Researcher: A lone phenylalanine sits among the acidic and aliphatic side chains of this site, on a carrier domain-containing protein from Frankiaceae. The binder is a nanobody.

The target sequence is: MSQQVEDIEIFIIDIVSQRLEVPVEEIPSDAAIGSFGIDSFGAVEIAVALKNTYDVLFVAGEIGVDFTIADIAELAVEKLAQPVDVGA

The starting nanobody is: QVQLQESGGGLVQAGGSLRLSCAASGYTVSDRRNGWYRQAPGKEREFVAAIFRSGSTLYADSVKGRFTISRDNAKNTVYLQMNSLKPEDTAVYYCAALDFGEGLVIYWGQGTQVTVSS

Here is the predicted structure of the unmutated complex.
Amino acid sequence: MSQQVEDIEIFIIDIVSQRLEVPVEEIPSDAAIGSFGIDSFGAVEIAVALKNTYDVLFVAGEIGVDFTIADIAELAVEKLAQPVDVGA
Amino acid sequence: QVQLQESGGGLVQAGGSLRLSCAASGYTVSDRRNGWYRQAPGKEREFVAAIFRSGSTLYADSVKGRFTISRDNAKNTVYLQMNSLKPEDTAVYYCAALDFGEGLVIYWGQGTQVTVSS
Repeated sequence: MSQQVEDIEIFIIDIVSQRLEVPVEEIPSDAAIGSFGIDSFGAVEIAVALKNTYDVLFVAGEIGVDFTIADIAELAVEKLAQPVDVGA
Repeated sequence: QVQLQESGGGLVQAGGSLRLSCAASGYTVSDRRNGWYRQAPGKEREFVAAIFRSGSTLYADSVKGRFTISRDNAKNTVYLQMNSLKPEDTAVYYCAALDFGEGLVIYWGQGTQVTVSS
């Protein structure tokens, strides 16, 4: 896992920890955010925080409550990174 | 070594259906984010659909409700079911796998031509 993905995961975990008022250690990066209490408003809050901190833009509704924190972090890196292309 | 092999392209009339397959080797399809992209002549390659490691999916607005991405972990294969095809869907379709190691690396297949006649 890249450092950039890990850094963004940690950032999202902090946002979720503050919103849910639970320790960061209790927030899974590999479970759907809806399964531990994040609703669509919470997903919007995550998107806004990512825009404000990383200047990454999400389309409305792009982050579903079925996404994991890992999914969101990878999507953010995909939007930010200059990829190295291999193959055709 | 990561390799991706697309198949299932061809000529189809508008309103028809095609199913693209992407056979992967060198990694397990459930371990990476996989996707489909397409490129029409004279245009930039554009995103079509993704399936995340979790199984969650994401679609471009132009294909929502018509296209479905899926995977079969036993066959190590990613699919794109394309229904209600339009001439504007004509393009070379590429399978891709994303590796988020040291920076972002995208592994591409060779592409398969889809041509939708009016």

Modeller: That is target Phe67, in a loop near the helix bearing Asp71, Glu74, Leu75 and Glu78. The nanobody's CDR2 meets both, while CDR3 reaches along the target's tail, from Ala81 to Val86. Numbering is sequential along each chain, without an antibody scheme. Every structure and binding outcome here is computed, not measured.

Researcher: The first trial changes binder Arg33 to His in CDR1 and Val105 to Trp in CDR3. Arg33 forms a salt bridge with target Glu78, and Val105 grazes Val84 and Val86. Is binding worse or better?

Modeller: Far worse, by prediction, with no reliable pose. Histidine is shorter and mostly neutral, so it may lose the bridge, though the bulky tryptophan could also be responsible.

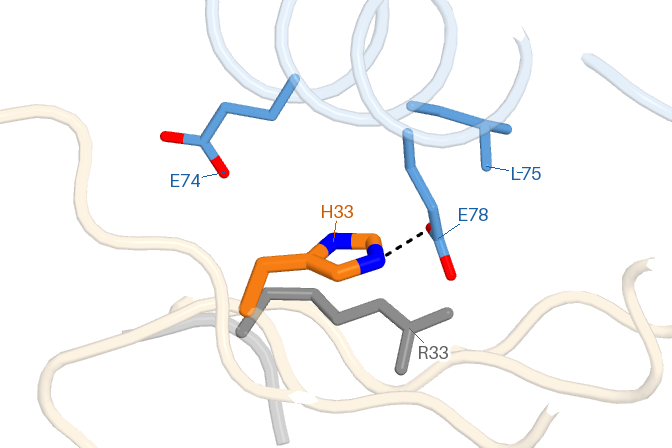
Binder Arg33 to His near target Glu74, Leu75 and Glu78, with the old side chain gray, the new one orange and the target blue. Only one of the repeated predictions is pictured each time, with dashes for its possible hydrogen bonds; the discussion ignores those that don't recur across predictions.

Researcher: Take Arg33 to Asn with Phe52 to Gln. In CDR2, Phe52 rests against target Phe67, Asp71 and Leu75. Does this compromise recognition?

Modeller: Yes, predicted recognition suffers badly, and the binder finds no settled position. Two neutral amides probably replace neither the charge facing Glu78 nor the ring covering a hydrophobic patch.

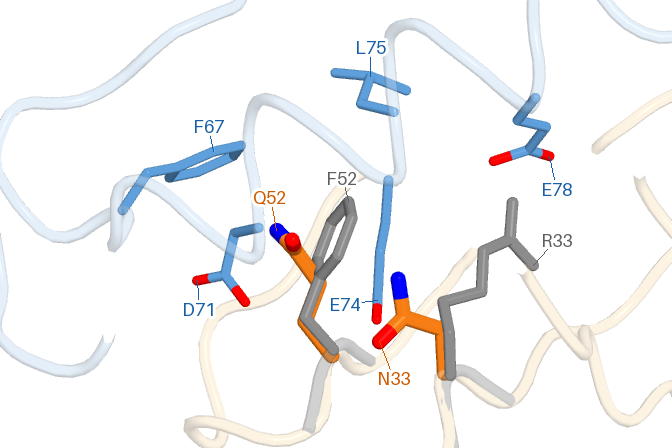
Phe52 to Gln and Arg33 to Asn, with target Phe67, Leu75 and Glu78.

Researcher: In CDR2, binder Arg53 pairs with target Glu74, and Leu58 contacts Glu62 and Leu75. How does Arg53 to Tyr with Leu58 to Arg stack up against the parent, our best design so far?

Modeller: Far behind it in the predictions, without a dependable complex. Tyrosine cannot form the salt bridge, and arginine may suit Glu62 but sit poorly against Leu75.

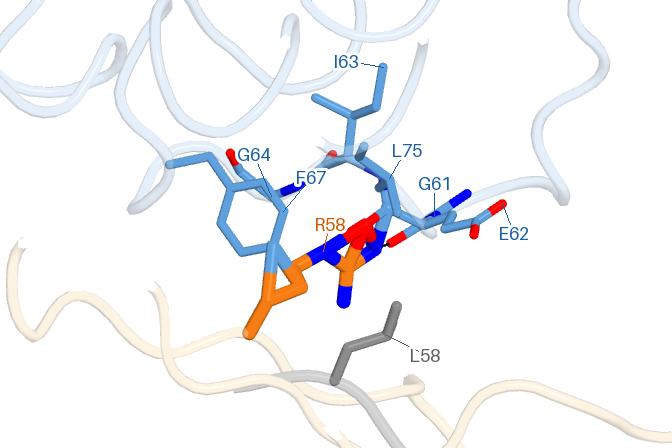
Leu58 to Arg, with target Glu62, Phe67 and Leu75.

Researcher: Can you tell me whether Arg53 to His with Phe100 to Leu improves or worsens binding? Besides Arg53's bridge, this involves CDR3's Phe100, which lies against target Val5, Glu74 and Val77 and shares a backbone hydrogen bond with Ser2.

Modeller: It sharply worsens predicted binding, leaving the placement uncertain. Both residues touch Glu74, so losing a charge and a broad ring together could loosen that region.

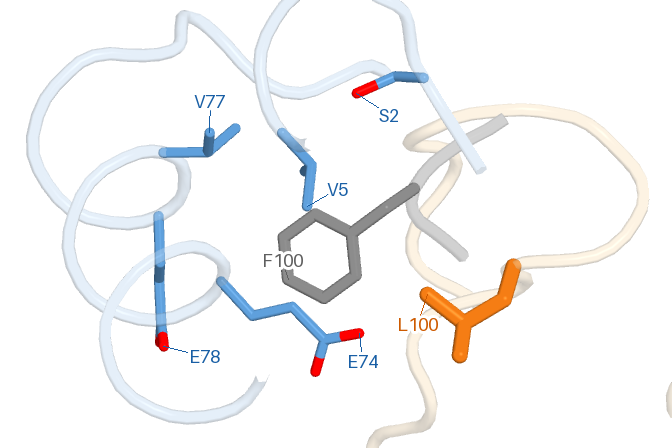
Phe100 to Leu, with target Val5, Glu74 and Val77.

Researcher: Binder Phe52 covers Phe67 and Leu75, and CDR3's Tyr107 leans on target Val86. Will Phe52 to Leu with Tyr107 to Phe let the binder engage more strongly?

Modeller: No, much less strongly, the model suggests, and no convincing pose emerges. Both substitutions are conservative, but leucine lacks the flat face that may fit this patch. The lost hydroxyl at 107 isn't tested separately.

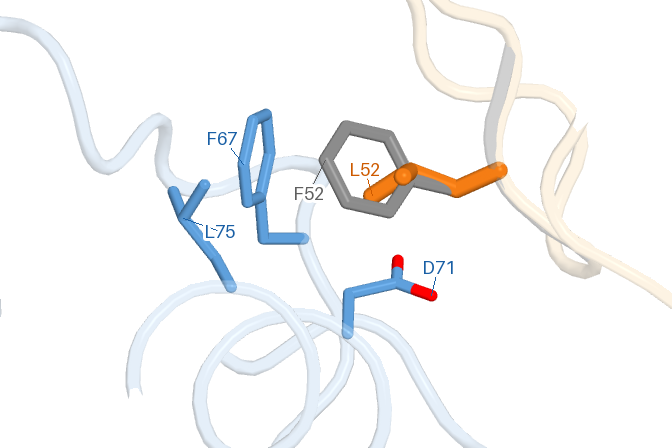
Phe52 to Leu, with target Phe67, Asp71 and Leu75.

Researcher: Suppose Phe52 to Glu and Arg53 to Lys were built, replacing the ring by Phe67 and the partner of Glu74. Would that beat the parent?

Modeller: Probably not; it is predicted to fall far short, with no trustworthy arrangement. Lysine keeps the charge, but glutamate would put an acid beside target Asp71 and against hydrophobic residues, a plausible problem.

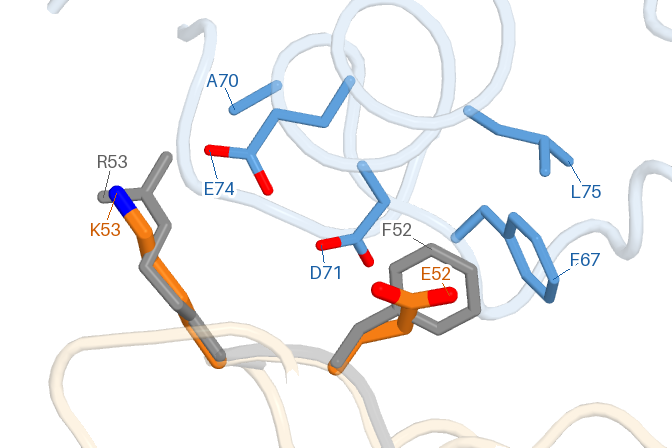
Phe52 to Glu and Arg53 to Lys, with target Phe67, Asp71 and Glu74.

Researcher: Is binding worse or better with Leu58 to Arg and Phe100 to Asn? The old residues cover target Leu75 and the Val5 and Val77 pair, respectively.

Modeller: The prediction is much worse, and the complex is unresolved. Polar groups replace hydrophobic ones at two separate patches, and either loss might be enough.

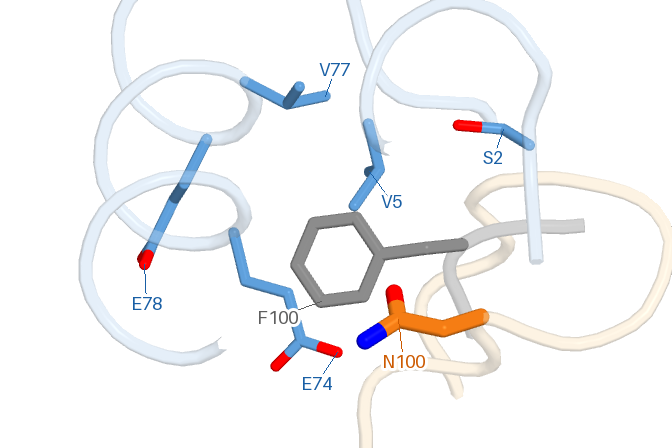
Phe100 to Asn, with target Val5, Glu74 and Val77.

Researcher: Binder Ser54, in CDR2, hydrogen-bonds to target Asp71, while Tyr107 touches Val86. Does Ser54 to Thr with Tyr107 to Arg compromise recognition?

Modeller: Yes, severely in the model, which cannot place the binder with confidence. Threonine keeps a hydroxyl, but its branching may crowd the loop, and arginine may be a poor neighbour for valine.

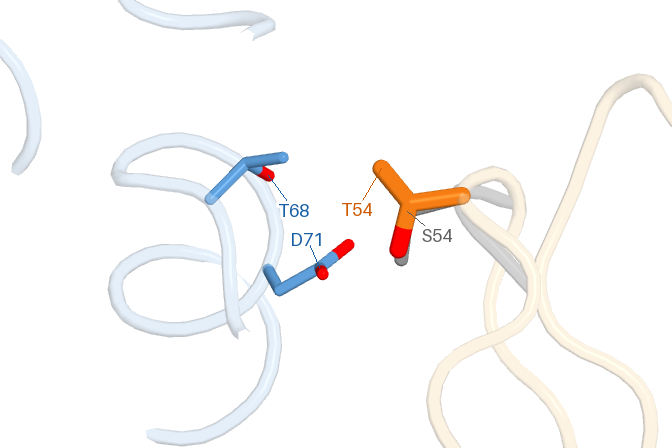
Ser54 to Thr, with target Thr68 and Asp71.

Researcher: At those same contacts with Asp71 and Val86, how does Ser54 to Tyr with Tyr107 to Leu compare with the parent?

Modeller: It comes out ahead on predicted binding and becomes the parent. Tyr54 spreads over target Asp30, Thr68, Ala70 and Asp71, with a backbone hydrogen bond to Asp71, while Leu107 keeps the Val86 contact. Binder Phe52 and Arg53 now press against Glu74, and Arg53 adds a backbone hydrogen bond to Asp71. Two hydrogen bonds disappear, from binder Tyr37 to Glu78 and from Ser56 to the Asp66 backbone. The wider coverage plausibly outweighs them, though neither substitution is tested alone.

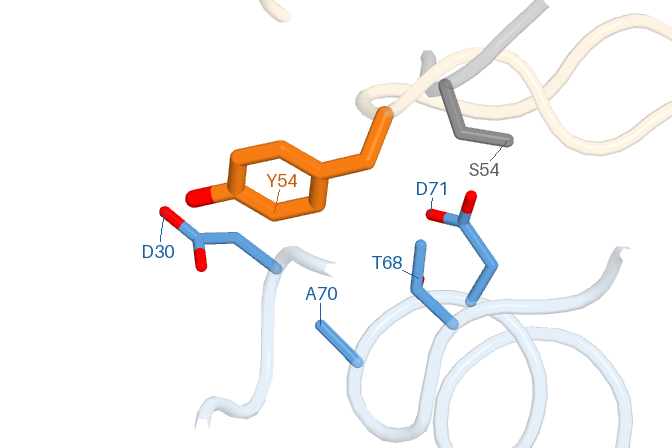
Ser54 to Tyr, with target Asp30, Thr68, Ala70 and Asp71.

Researcher: Does Arg33 to Asn with Gly101 to Leu improve or worsen binding? Arg33 still bridges to Glu78, and CDR3's Gly101 just brushes target Ser2.

Modeller: It worsens predicted binding greatly, with no clear docking position. Every replacement of Arg33 has gone with a large loss, suggesting its charge matters, although removing glycine could also strain the loop.

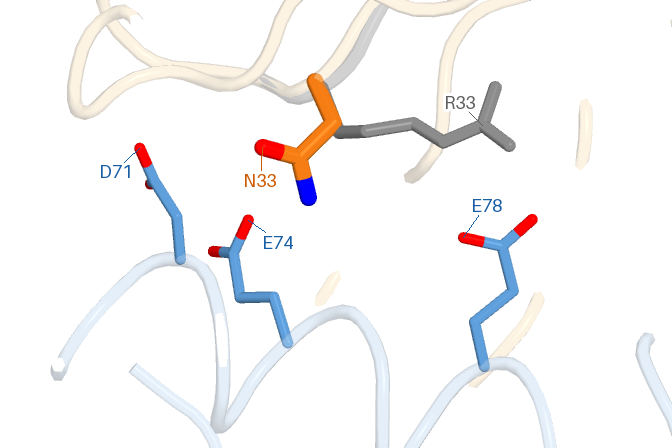
Arg33 to Asn, with target Asp71, Glu74 and Glu78.

Researcher: Will Arg53 to Glu with Tyr54 to Trp give stronger engagement? Arg53 holds Glu74 and Asp71, and Tyr54 covers the surface around Thr68 and Ala70.

Modeller: No, engagement is expected to be far weaker, and the pose is unreliable. Reversing the charge beside two target acids likely causes repulsion, which leaves tryptophan's own effect unknown.

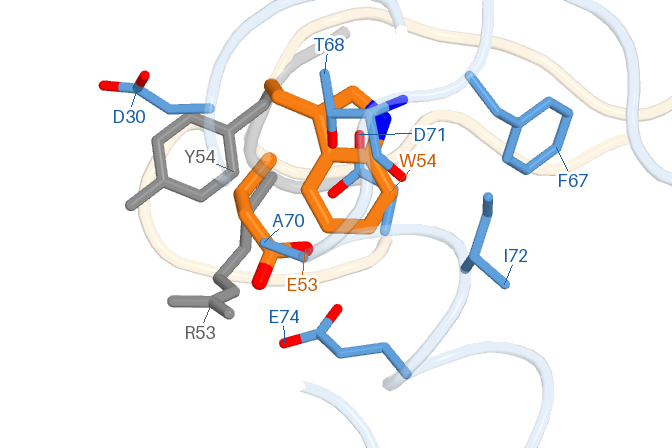
Tyr54 to Trp and Arg53 to Glu, with target Thr68, Ala70, Asp71 and Glu74.

Researcher: Binder Phe52 now touches Phe67, Asp71, Glu74 and Leu75. CDR3's Ile106 contacts target Pro83 and makes backbone hydrogen bonds with Val84 and Val86. If built, would Phe52 to Leu with Ile106 to Arg beat the parent?

Modeller: Probably not; the model puts it far below, without a credible pose. Leucine at 52 again accompanies a loss, pointing to the ring, but a long charged chain beside Pro83 could contribute.

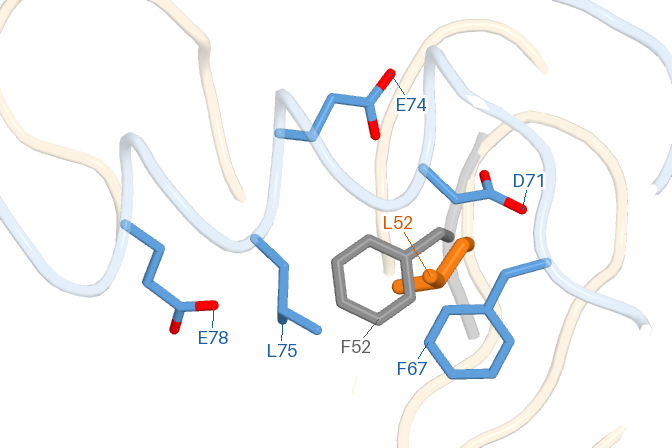
Phe52 to Leu, with target Phe67, Asp71, Glu74 and Leu75.

Researcher: With those same helix and tail contacts at stake, is binding worse or better with Phe52 to Tyr and Ile106 to Phe?

Modeller: Far worse, as computed, with the binder's position in doubt. The added hydroxyl may not fit at 52, or a ring at 106 may disturb the backbone pairing.

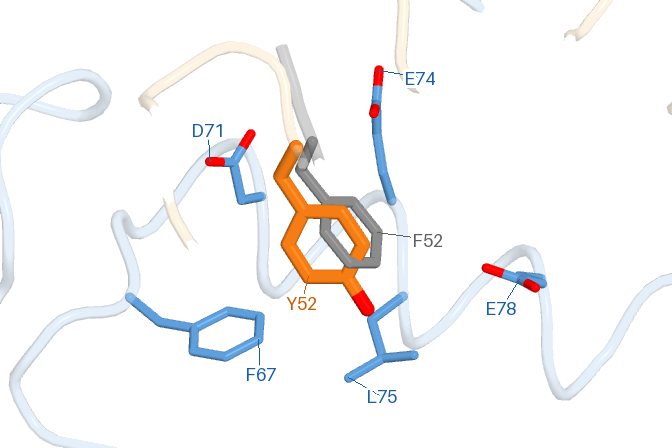
Phe52 to Tyr, with target Phe67, Asp71, Glu74 and Leu75.

Researcher: In CDR3, Leu104 touches target Glu78, Ala81 and Pro83 and pairs with the Val84 backbone, while Val105 now rests on Val86. Does Leu104 to Val with Val105 to Leu compromise recognition?

Modeller: No, predicted recognition improves, and both carry into the new parent. Val104 gives up Glu78 but keeps the other contacts, and Leu105 stays on Val86. Valine may favor an extended backbone at 104, but the contacts alone don't explain the gain.

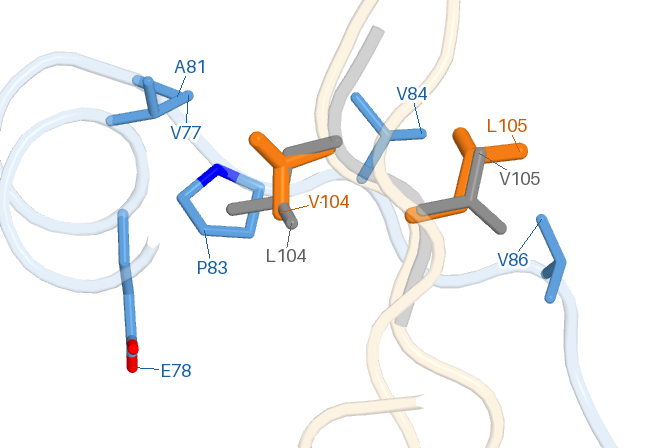
Leu104 to Val and Val105 to Leu, with target Ala81, Pro83, Val84 and Val86.

Researcher: How does Phe52 to Thr with Phe100 to Tyr stack up? Phe52 still spans Phe67 and the helix, and Phe100 now touches target Val5, Glu74, Val77 and Glu78.

Modeller: Well behind the parent: the predicted loss is large, and no firm pose remains. Threonine probably leaves much of the Phe67 patch uncovered, and a hydroxyl at 100 may be awkward near the valines.

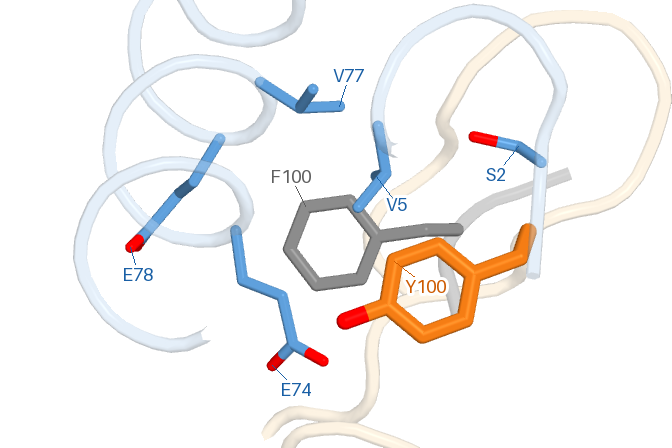
Phe100 to Tyr, with target Val5, Glu74, Val77 and Glu78.

Researcher: Binder Ile106 touches Pro83 and pairs with the tail's backbone, and Leu107 contacts Val86. Can you tell me whether Ile106 to Ala with Leu107 to Tyr improves or worsens binding?

Modeller: It improves predicted binding, so this becomes the parent. Ala106 loses Pro83 but keeps its backbone bonds to Val84 and Val86. The restored Tyr107 lies on Val86, and binder Leu58 picks up contact with Leu75. The backbone at 106 seems to matter more than side-chain bulk, though either substitution could supply the gain.

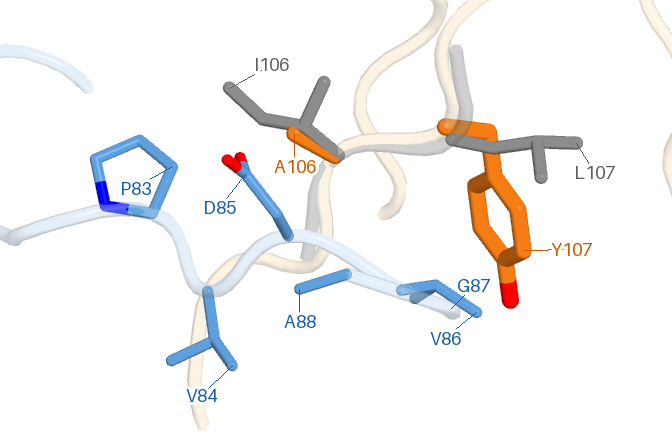
Ile106 to Ala and Leu107 to Tyr, with target Pro83, Val84 and Val86.

Researcher: Will Leu58 to Met with Leu105 to His let the binder engage more strongly? Leu58 sits against target Glu62 and Leu75, and Leu105 against Val86.

Modeller: No, far less strongly by prediction, with no well-defined complex. Polar histidine may suit Val86 poorly, and flexible methionine may fit less snugly than leucine.

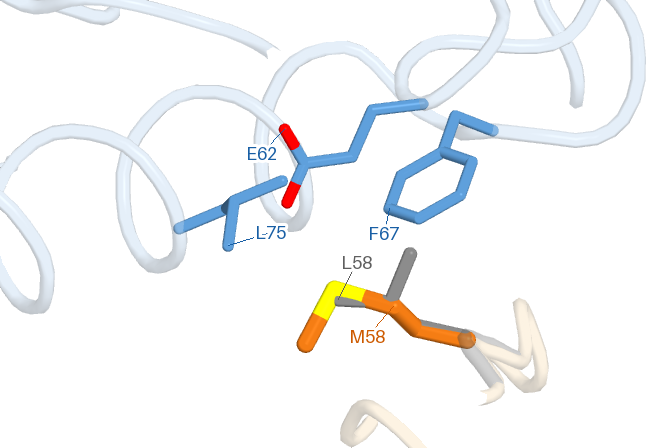
Leu58 to Met, with target Glu62, Phe67 and Leu75.

Researcher: Which design is best overall?

Modeller: The one carrying Ser54 to Tyr, Leu104 to Val, Val105 to Leu and Ile106 to Ala, with Tyr107 as at the start. Its predicted binding is far better than the starting design's, and its interface is modelled confidently.

Its sequence is: QVQLQESGGGLVQAGGSLRLSCAASGYTVSDRRNGWYRQAPGKEREFVAAIFRYGSTLYADSVKGRFTISRDNAKNTVYLQMNSLKPEDTAVYYCAALDFGEGVLAYWGQGTQVTVSS

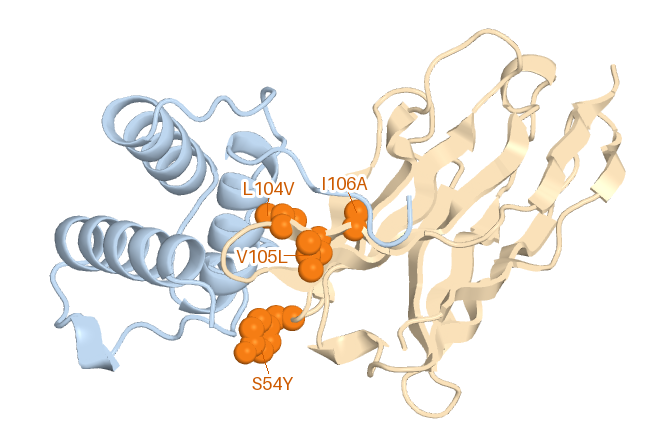
The whole final complex, with the target pale blue, the binder pale orange and side chains that differ from the start as orange spheres.

Researcher: What does this target want from a binder?

Modeller: The predictions favor arginines at binder positions 33 and 53, facing target Glu78 and Glu74. They favor phenylalanine at 52 over Phe67 and Leu75, phenylalanine at 100 against Val5 and Val77, and leucine at 58 beside Leu75. Tyrosine at 54 covers Thr68 and Ala70, while Ser56 hydrogen-bonds to Asp71 and the Thr68 backbone. Along the tail, they favor compact residues at 104 and 106 that preserve backbone pairing, with leucine at 105 and tyrosine at 107 on Val86, and framework Trp108 on Asp85.

They disfavor removing the arginines, placing acids against the acidic helix, replacing either phenylalanine, and putting bulky or charged side chains at 106. Since every trial pairs two substitutions, each preference remains an inference.